# Mutating an antibody Fv against acylphosphatase

The target is acylphosphatase: MKSNEKTIMHATINVYGHVQGVSFRAYTRRKAQELDLKGYVKNLRDGTVLIEVEGPKDKIKQLYEWAKTSGSPASEVSGADISWSAQLKNYKIFQIELF

The starting Fv, with heavy (HC) and light (LC) chains each numbered sequentially: VH: QVQLQESGPGLVAPSQSLSITCTVSGFSLTSYIVNWVRQPPGKGLEWLGMIAIFGSTKYNSALKSRLSISKDNSKSQVFLKMNSLHTDDTARYYCARLFGNSLDYWGQGTTVTVSS VL: DIVLTQSPASLSASVGETVTITCRASGNVRNTLAWYQQKQGKSPQLLVYYASKLADGVPSRFSGSGSGTQYSLKINSLQPDDFGSYYCQHFIKLSTFGGGTKLEIK

Every structure and binding effect here is computed rather than measured.

## Design 1

Q: HC F99, in CDR-H3, rests against target D46 and G47. Does HC F99D make this binder stickier?

A: No, it is predicted to be far less sticky, and no reliable pose emerges. Replacing a ring with a negative charge probably costs packing and repels target D46.

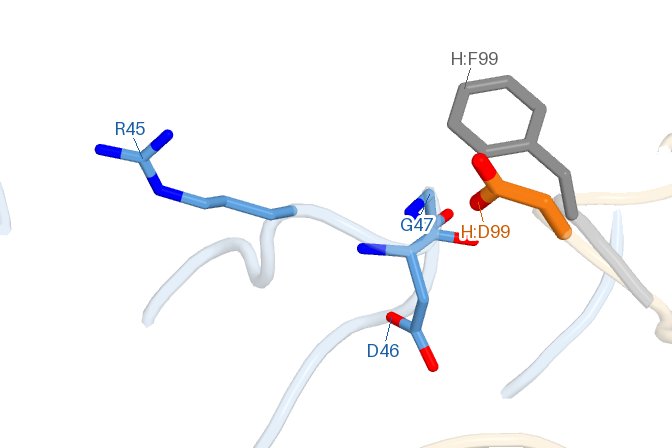
HC F99D, overlaid on the reference pose near target R45, D46 and G47, with the old side chain gray, the new one orange and target residues blue. These views use one predicted model apiece and draw its polar contacts as dashes; only those that persist from model to model count as bonds in the text.

## Design 2

Q: HC S56, in CDR-H2, hydrogen-bonds to target D81, while LC N31, in CDR-L1, touches and hydrogen-bonds to target H18. Would HC S56I/LC N31S strengthen the grip?

A: No, the predicted grip weakens greatly, leaving the pose uncertain. Isoleucine cannot make serine's side-chain hydrogen bond, which may matter, but either mutation could be responsible.

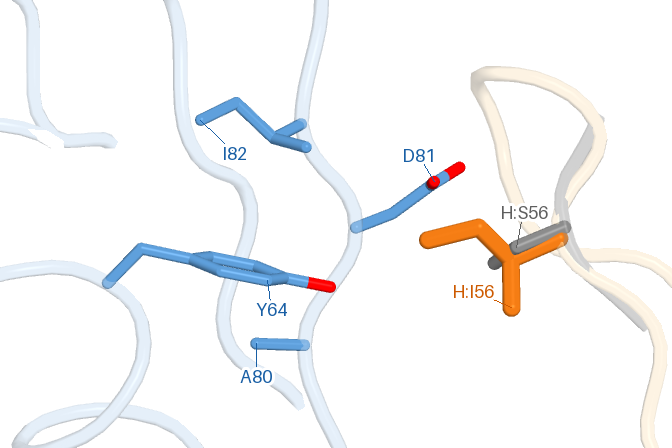
HC S56I, overlaid on the reference pose near target Y64, A80, D81 and I82.

## Design 3

Q: HC F54, in CDR-H2, covers target strand residues T12, D81, I82 and S83, and its backbone bonds to D81. HC G100, in CDR-H3, makes backbone hydrogen bonds with target G17 and D46. If we introduce HC F54V/G100S, what happens to binding?

A: Predicted binding decreases sharply. The Fv cannot be placed confidently. Valine may be too small to cover the strand patch, though this pair does not isolate its effect.

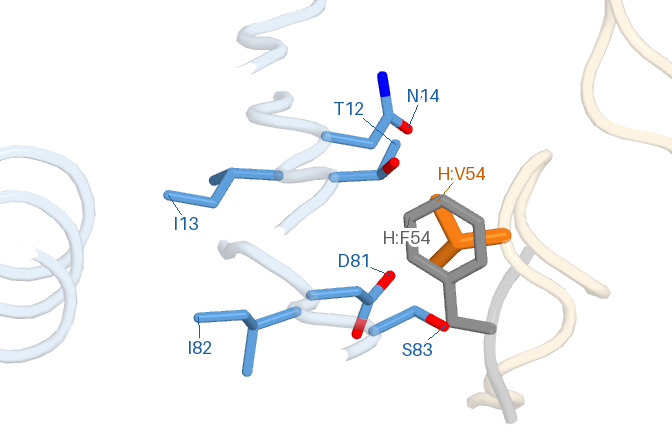
HC F54V beside target T12–N14 and D81–S83.

## Design 4

Q: In CDR-H2, HC M50 lies against target Y16, and HC I53 against target N14. Does HC M50F/I53T make the binder stickier?

A: No, it is modelled as much less sticky, with no dependable pose. A rigid ring might crowd target Y16, or the smaller threonine might lose packing.

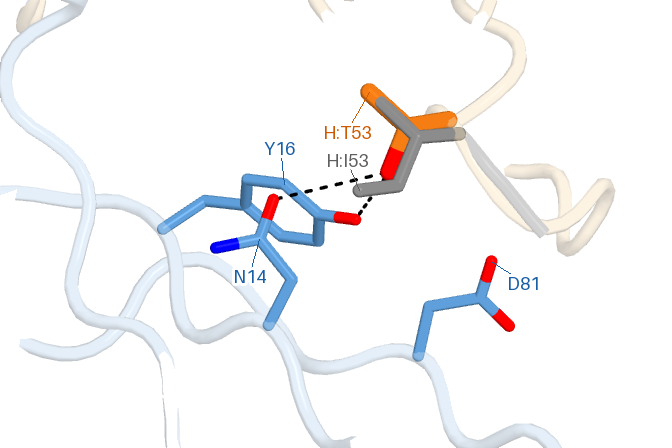
HC I53T beside target N14, Y16 and D81.

## Design 5

Q: LC F91, in CDR-L3, leans on target S78 and hydrogen-bonds to it through its backbone. Would LC F91S strengthen the grip?

A: No, predicted binding stays roughly where it was, and the starting Fv remains the reference. The backbone bond survives, while the ring's packing goes, as does that of HC K58 on target Y16. The ring seems to contribute little.

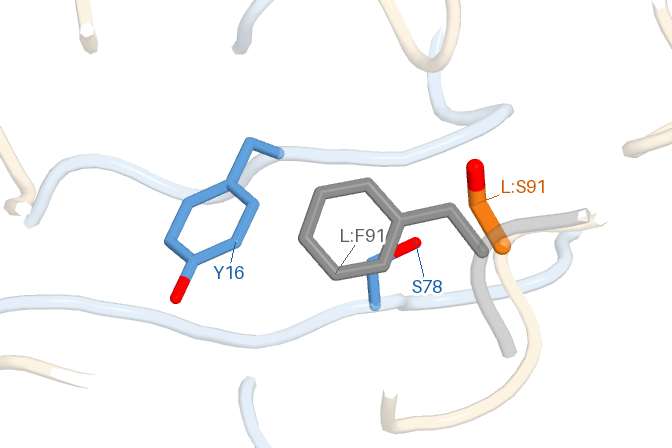
LC F91S beside target Y16 and S78.

## Design 6

Q: HC N101, in CDR-H3, sits against target G17. What happens to binding with HC N101D?

A: Computed binding falls steeply, and no trustworthy pose remains. Aspartate is about the size of asparagine, so the likely cost is its charge or the loss of a hydrogen-bond donor.

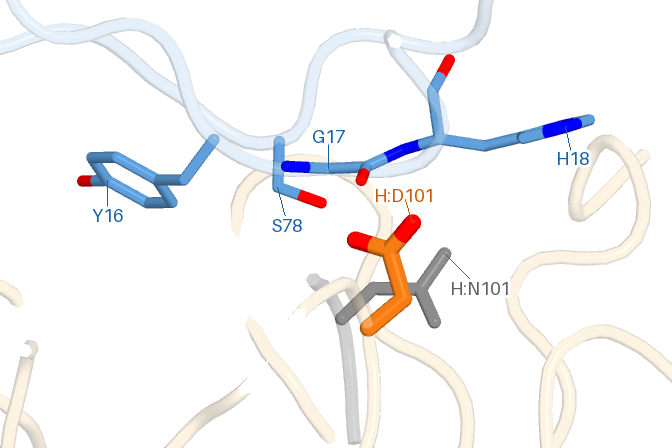
HC N101D, overlaid on the reference pose near target Y16, G17, H18 and S78.

## Design 7

Q: HC S56 hydrogen-bonds to target D81, and LC K93, in CDR-L3, only grazes target S78. Does HC S56K/LC K93Y make the binder stickier?

A: No, it is predicted to be far less sticky. Lysine near an aspartate suggests a salt bridge, but no reliable pose supports one. It may be too long for this spot, or the tyrosine may be the problem.

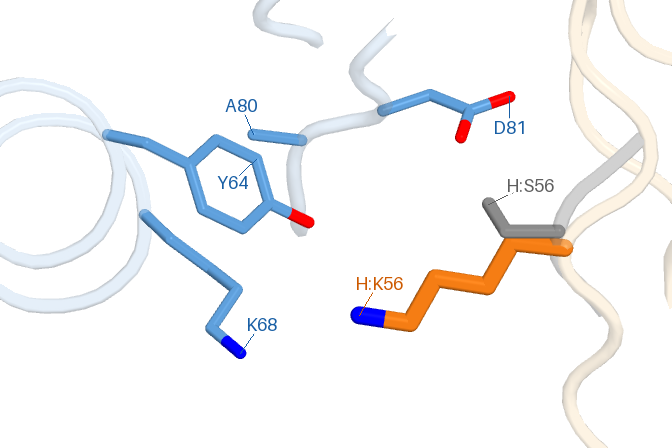
HC S56K beside target Y64, K68, A80 and D81.

## Design 8

Q: The HC F54 side chain spans target T12 and D81–S83. Would HC F54G alone strengthen the grip?

A: No, the modelled grip is much weaker and the pose uncertain. Glycine removes the whole side chain and loosens the backbone, so the ring is probably an anchor.

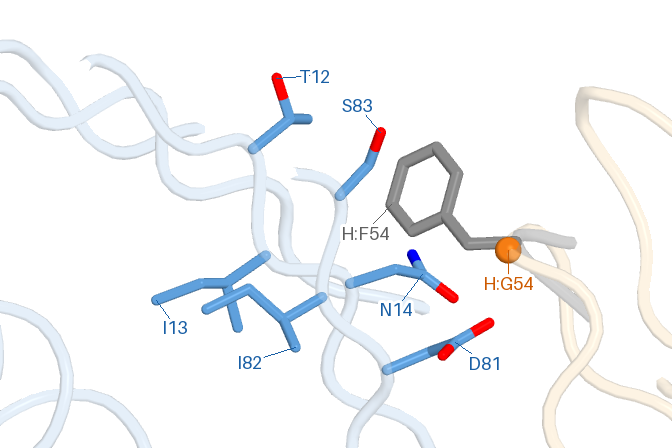
HC F54G, overlaid on the reference pose near target T12–N14 and D81–S83.

## Design 9

Q: HC I53 contacts target N14, and LC I92, in CDR-L3, contacts target E76. Suppose we introduce HC I53L/LC I92L. What happens to binding?

A: Predicted binding increases, and this becomes the reference. HC L53 still meets target N14, while LC L92 only brushes target V77 and S78. HC F54 extends its packing to target I13 and N14, although HC K58 leaves target Y16. Moving the side-chain branch away from the backbone may let the loops settle better, but neither mutation earns the credit alone.

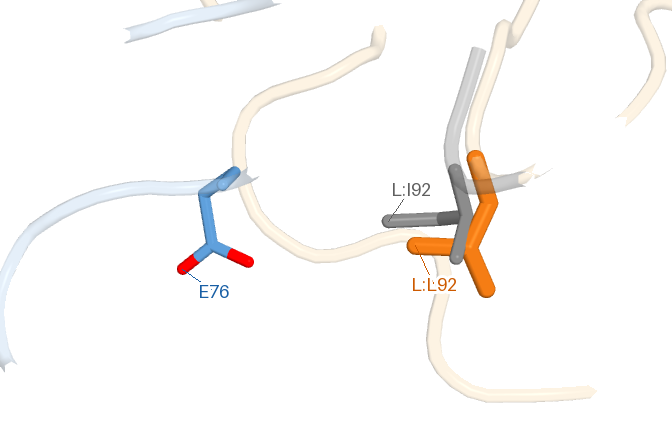
LC I92L beside target E76.

## Design 10

Q: HC A52, in CDR-H2, is tucked against target D81. Does HC A52L make the binder stickier?

A: No, it is computed to be less sticky. Leucine reaches target Y16 as well as D81, but hydrogen bonds from HC K58 to target S78 and from HC G100 to target G17 disappear, along with LC F91 packing on target S78. The extra bulk probably displaces neighbouring loops.

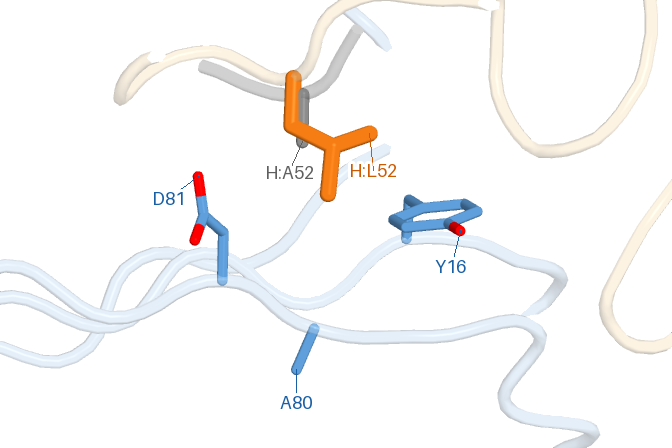
HC A52L beside target Y16, A80 and D81.

## Design 11

Q: In the reference, LC Y50, in CDR-L2, lies against target H18 and hydrogen-bonds to the target G17 backbone. Would LC Y50F strengthen the grip?

A: No, it weakens the predicted grip. The ring stays on target H18, but the hydroxyl's bond is gone. HC G100 also loses its bond to target G17, and packing lapses for HC L98 on target Y16 and LC F91 on target S78. The hydroxyl seems to steady this particular arrangement.

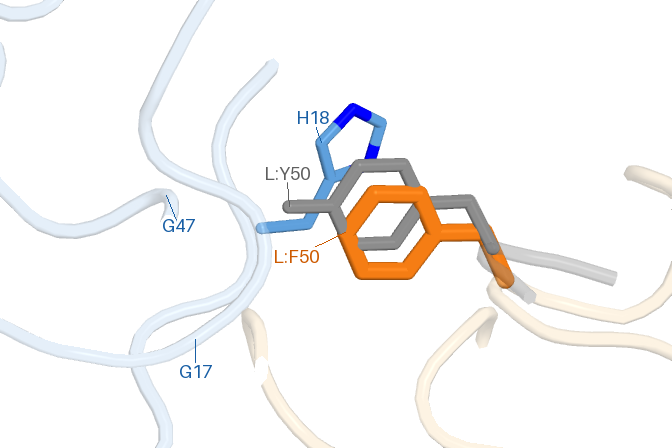
LC Y50F beside target G17, H18 and G47.

## Design 12

Q: HC F54 now covers target T12–N14 and D81–S83, and the HC S56 side chain bonds to target D81. What happens to binding with HC F54L/S56G?

A: Modelled binding decreases greatly. Leucine keeps most of the patch but misses target N14, glycine bonds to target D81 only through its backbone, and HC L98 leaves target Y16. These modest changes do not fully explain so large a drop, which could reflect losing the ring, the hydroxyl or both.

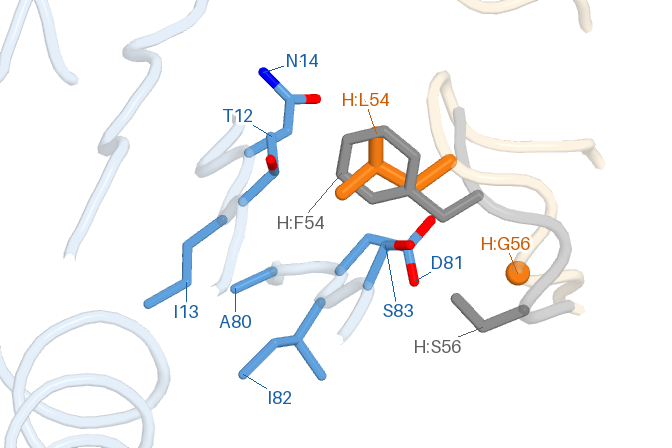
HC F54L/S56G beside target T12–N14 and A80–S83.

## Design 13

Q: The strand patch under HC F54 includes target I13, I82 and the acidic D81. Does HC F54D make the binder stickier?

A: No, it is expected to be far less sticky, and its placement is unreliable. Aspartate offers little nonpolar surface and probably repels target D81.

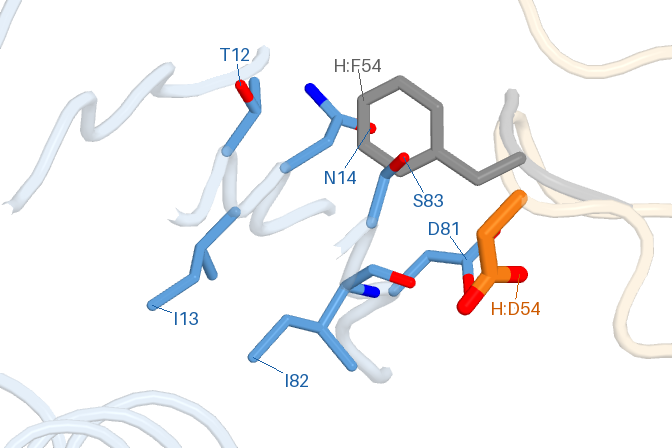
HC F54D, overlaid on the reference pose near target T12–N14 and D81–S83.

## Design 14

Q: HC G100 holds target G17 and D46 through backbone-to-backbone hydrogen bonds. Would HC G100M strengthen the grip?

A: Yes, it strengthens predicted binding and joins the reference. Methionine keeps the bond to target D46 and packs against target D46 and G47, probably filling space that glycine leaves empty. Its bond to target G17 goes, but HC N101 now bonds to that backbone. HC K58 returns to target Y16 and LC R30 bonds to target H18, while HC F54, L98 and F99 each give up some packing.

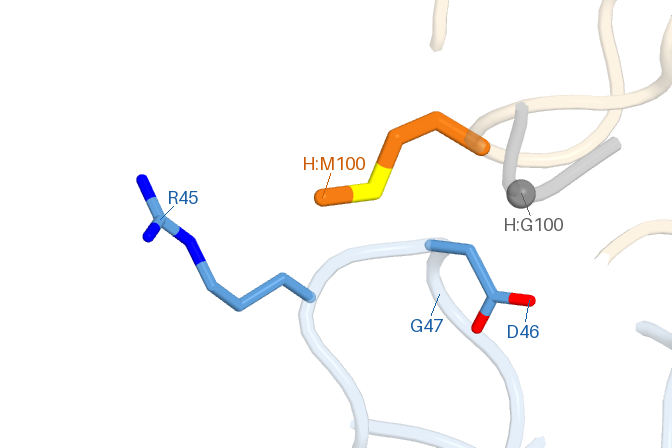
HC G100M near target R45, D46 and G47, with the old binder overlaid on the new pose.

## Design 15

Q: HC K58, in CDR-H2, lies along target Y16 and bonds to the target S78 backbone. HC N101 touches and bonds to target G17. If we introduce HC K58N/N101R, what happens to binding?

A: Predicted binding drops sharply, with no convincing pose. Asparagine may lack lysine's reach, and arginine may be too large beside target G17; the two effects cannot be separated.

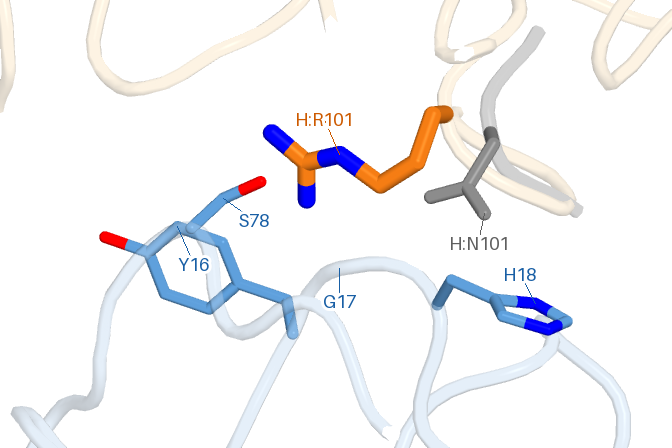
HC N101R beside target Y16, G17, H18 and S78.

## Design 16

Q: HC L53 rests on target N14, while HC L98, in CDR-H3, has no consistent target contact. Does HC L53H/L98W make the binder stickier?

A: Yes, it is predicted to be stickier, and both mutations enter the reference. Histidine keeps the packing and adds hydrogen bonds to target N14 and D46. Tryptophan reaches target Y16, D46 and T48. At target H18, LC Y50 gains a hydrogen bond and LC N31 loses its packing. Polar pairing and better filling may both help, though neither mutation is tested alone.

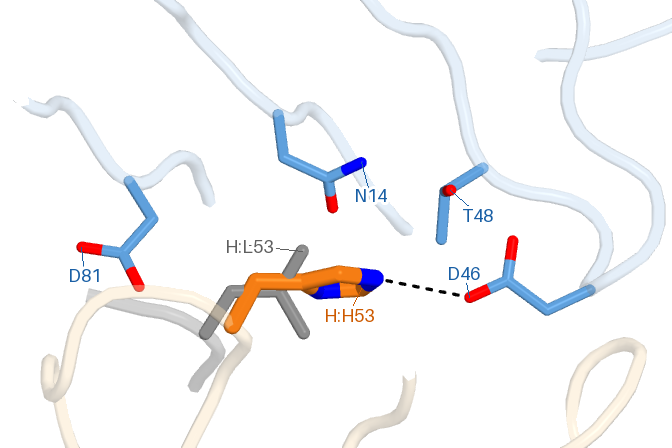
HC L53H beside target N14, D46, T48 and D81.

## Design 17

Q: LC Y50 now both touches and hydrogen-bonds to target H18. Would LC Y50I strengthen the grip?

A: No, computed binding stays about level, and the reference keeps tyrosine. Isoleucine makes no lasting target contact, so the contacts do not explain this tolerance. Perhaps tyrosine matters less than in design 11 because HC N101 now bonds to target G17.

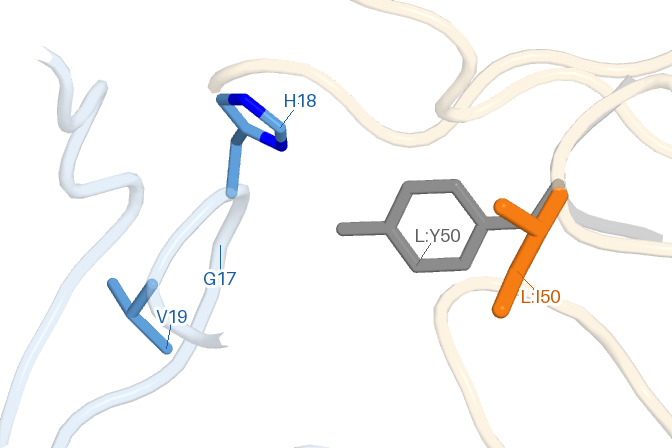
LC Y50I beside target G17, H18 and V19.

## Design 18

Q: HC I33, in CDR-H1, presses on target Y16, and LC T32, in CDR-L1, scarcely reaches target H18. What happens to binding with HC I33H/LC T32L?

A: Predicted binding decreases greatly, and the pose is unresolved. A polar ring may suit target Y16 less well than isoleucine does, but the larger leucine could also interfere.

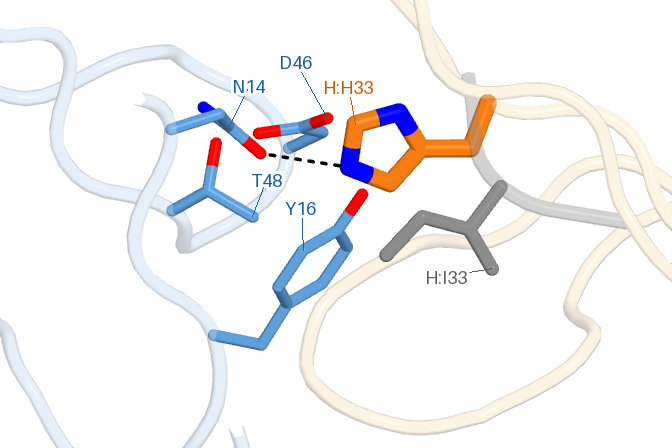
HC I33H beside target N14, Y16, D46 and T48.

## What this target wants from a binder

The best overall is design 16, which differs from the start by HC I53H/L98W/G100M and LC I92L. It is predicted to bind far better than the starting Fv, with a confidently modelled interface.

Its sequence is: VH: QVQLQESGPGLVAPSQSLSITCTVSGFSLTSYIVNWVRQPPGKGLEWLGMIAHFGSTKYNSALKSRLSISKDNSKSQVFLKMNSLHTDDTARYYCARWFMNSLDYWGQGTTVTVSS VL: DIVLTQSPASLSASVGETVTITCRASGNVRNTLAWYQQKQGKSPQLLVYYASKLADGVPSRFSGSGSGTQYSLKINSLQPDDFGSYYCQHFLKLSTFGGGTKLEIK

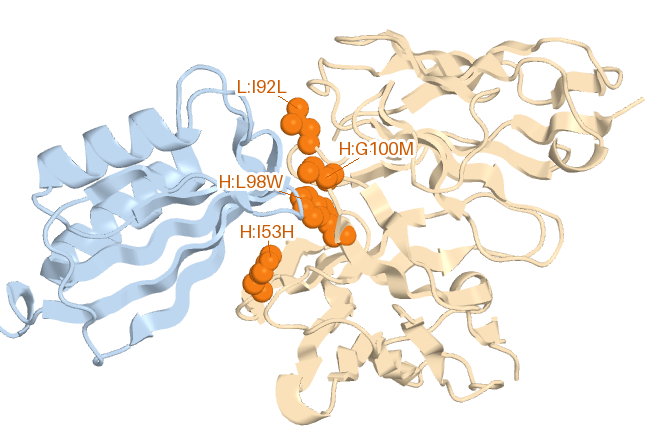
The final complex, with the target pale blue, the binder pale orange and side chains that differ from the start as orange spheres.

The predictions favor an interface carried mainly by the heavy chain. They favor phenylalanine at HC 54, lying across the target strands at T12 and D81–S83; every design that replaces it fares far worse. Beside target D81, they favor a small alanine at HC 52 and probably serine at HC 56, although that serine is only ever changed in pairs.

Around target D46, the favored side chains are large and uncharged: phenylalanine at HC 99, methionine at HC 100, and tryptophan at HC 98 together with a hydrogen-bonding histidine at HC 53. A neutral amide at HC 101 suits the target G17 backbone. HC I33, M50 and K58 supply packing around target Y16 and appear worth keeping, again on evidence from paired mutations.

The light chain looks more tolerant in places. LC 91 keeps its backbone bond to target S78 without a ring, and the value of tyrosine at LC 50 seems to depend on its surroundings. In the final model, LC R30 and K93 form salt bridges with target E76, and LC L92 packs against it, though none is tested alone.

The predictions argue against aspartate at HC 54, 99 or 101, against shrinking HC 54, and against bulk at HC 52, where a new contact comes at the expense of existing hydrogen bonds.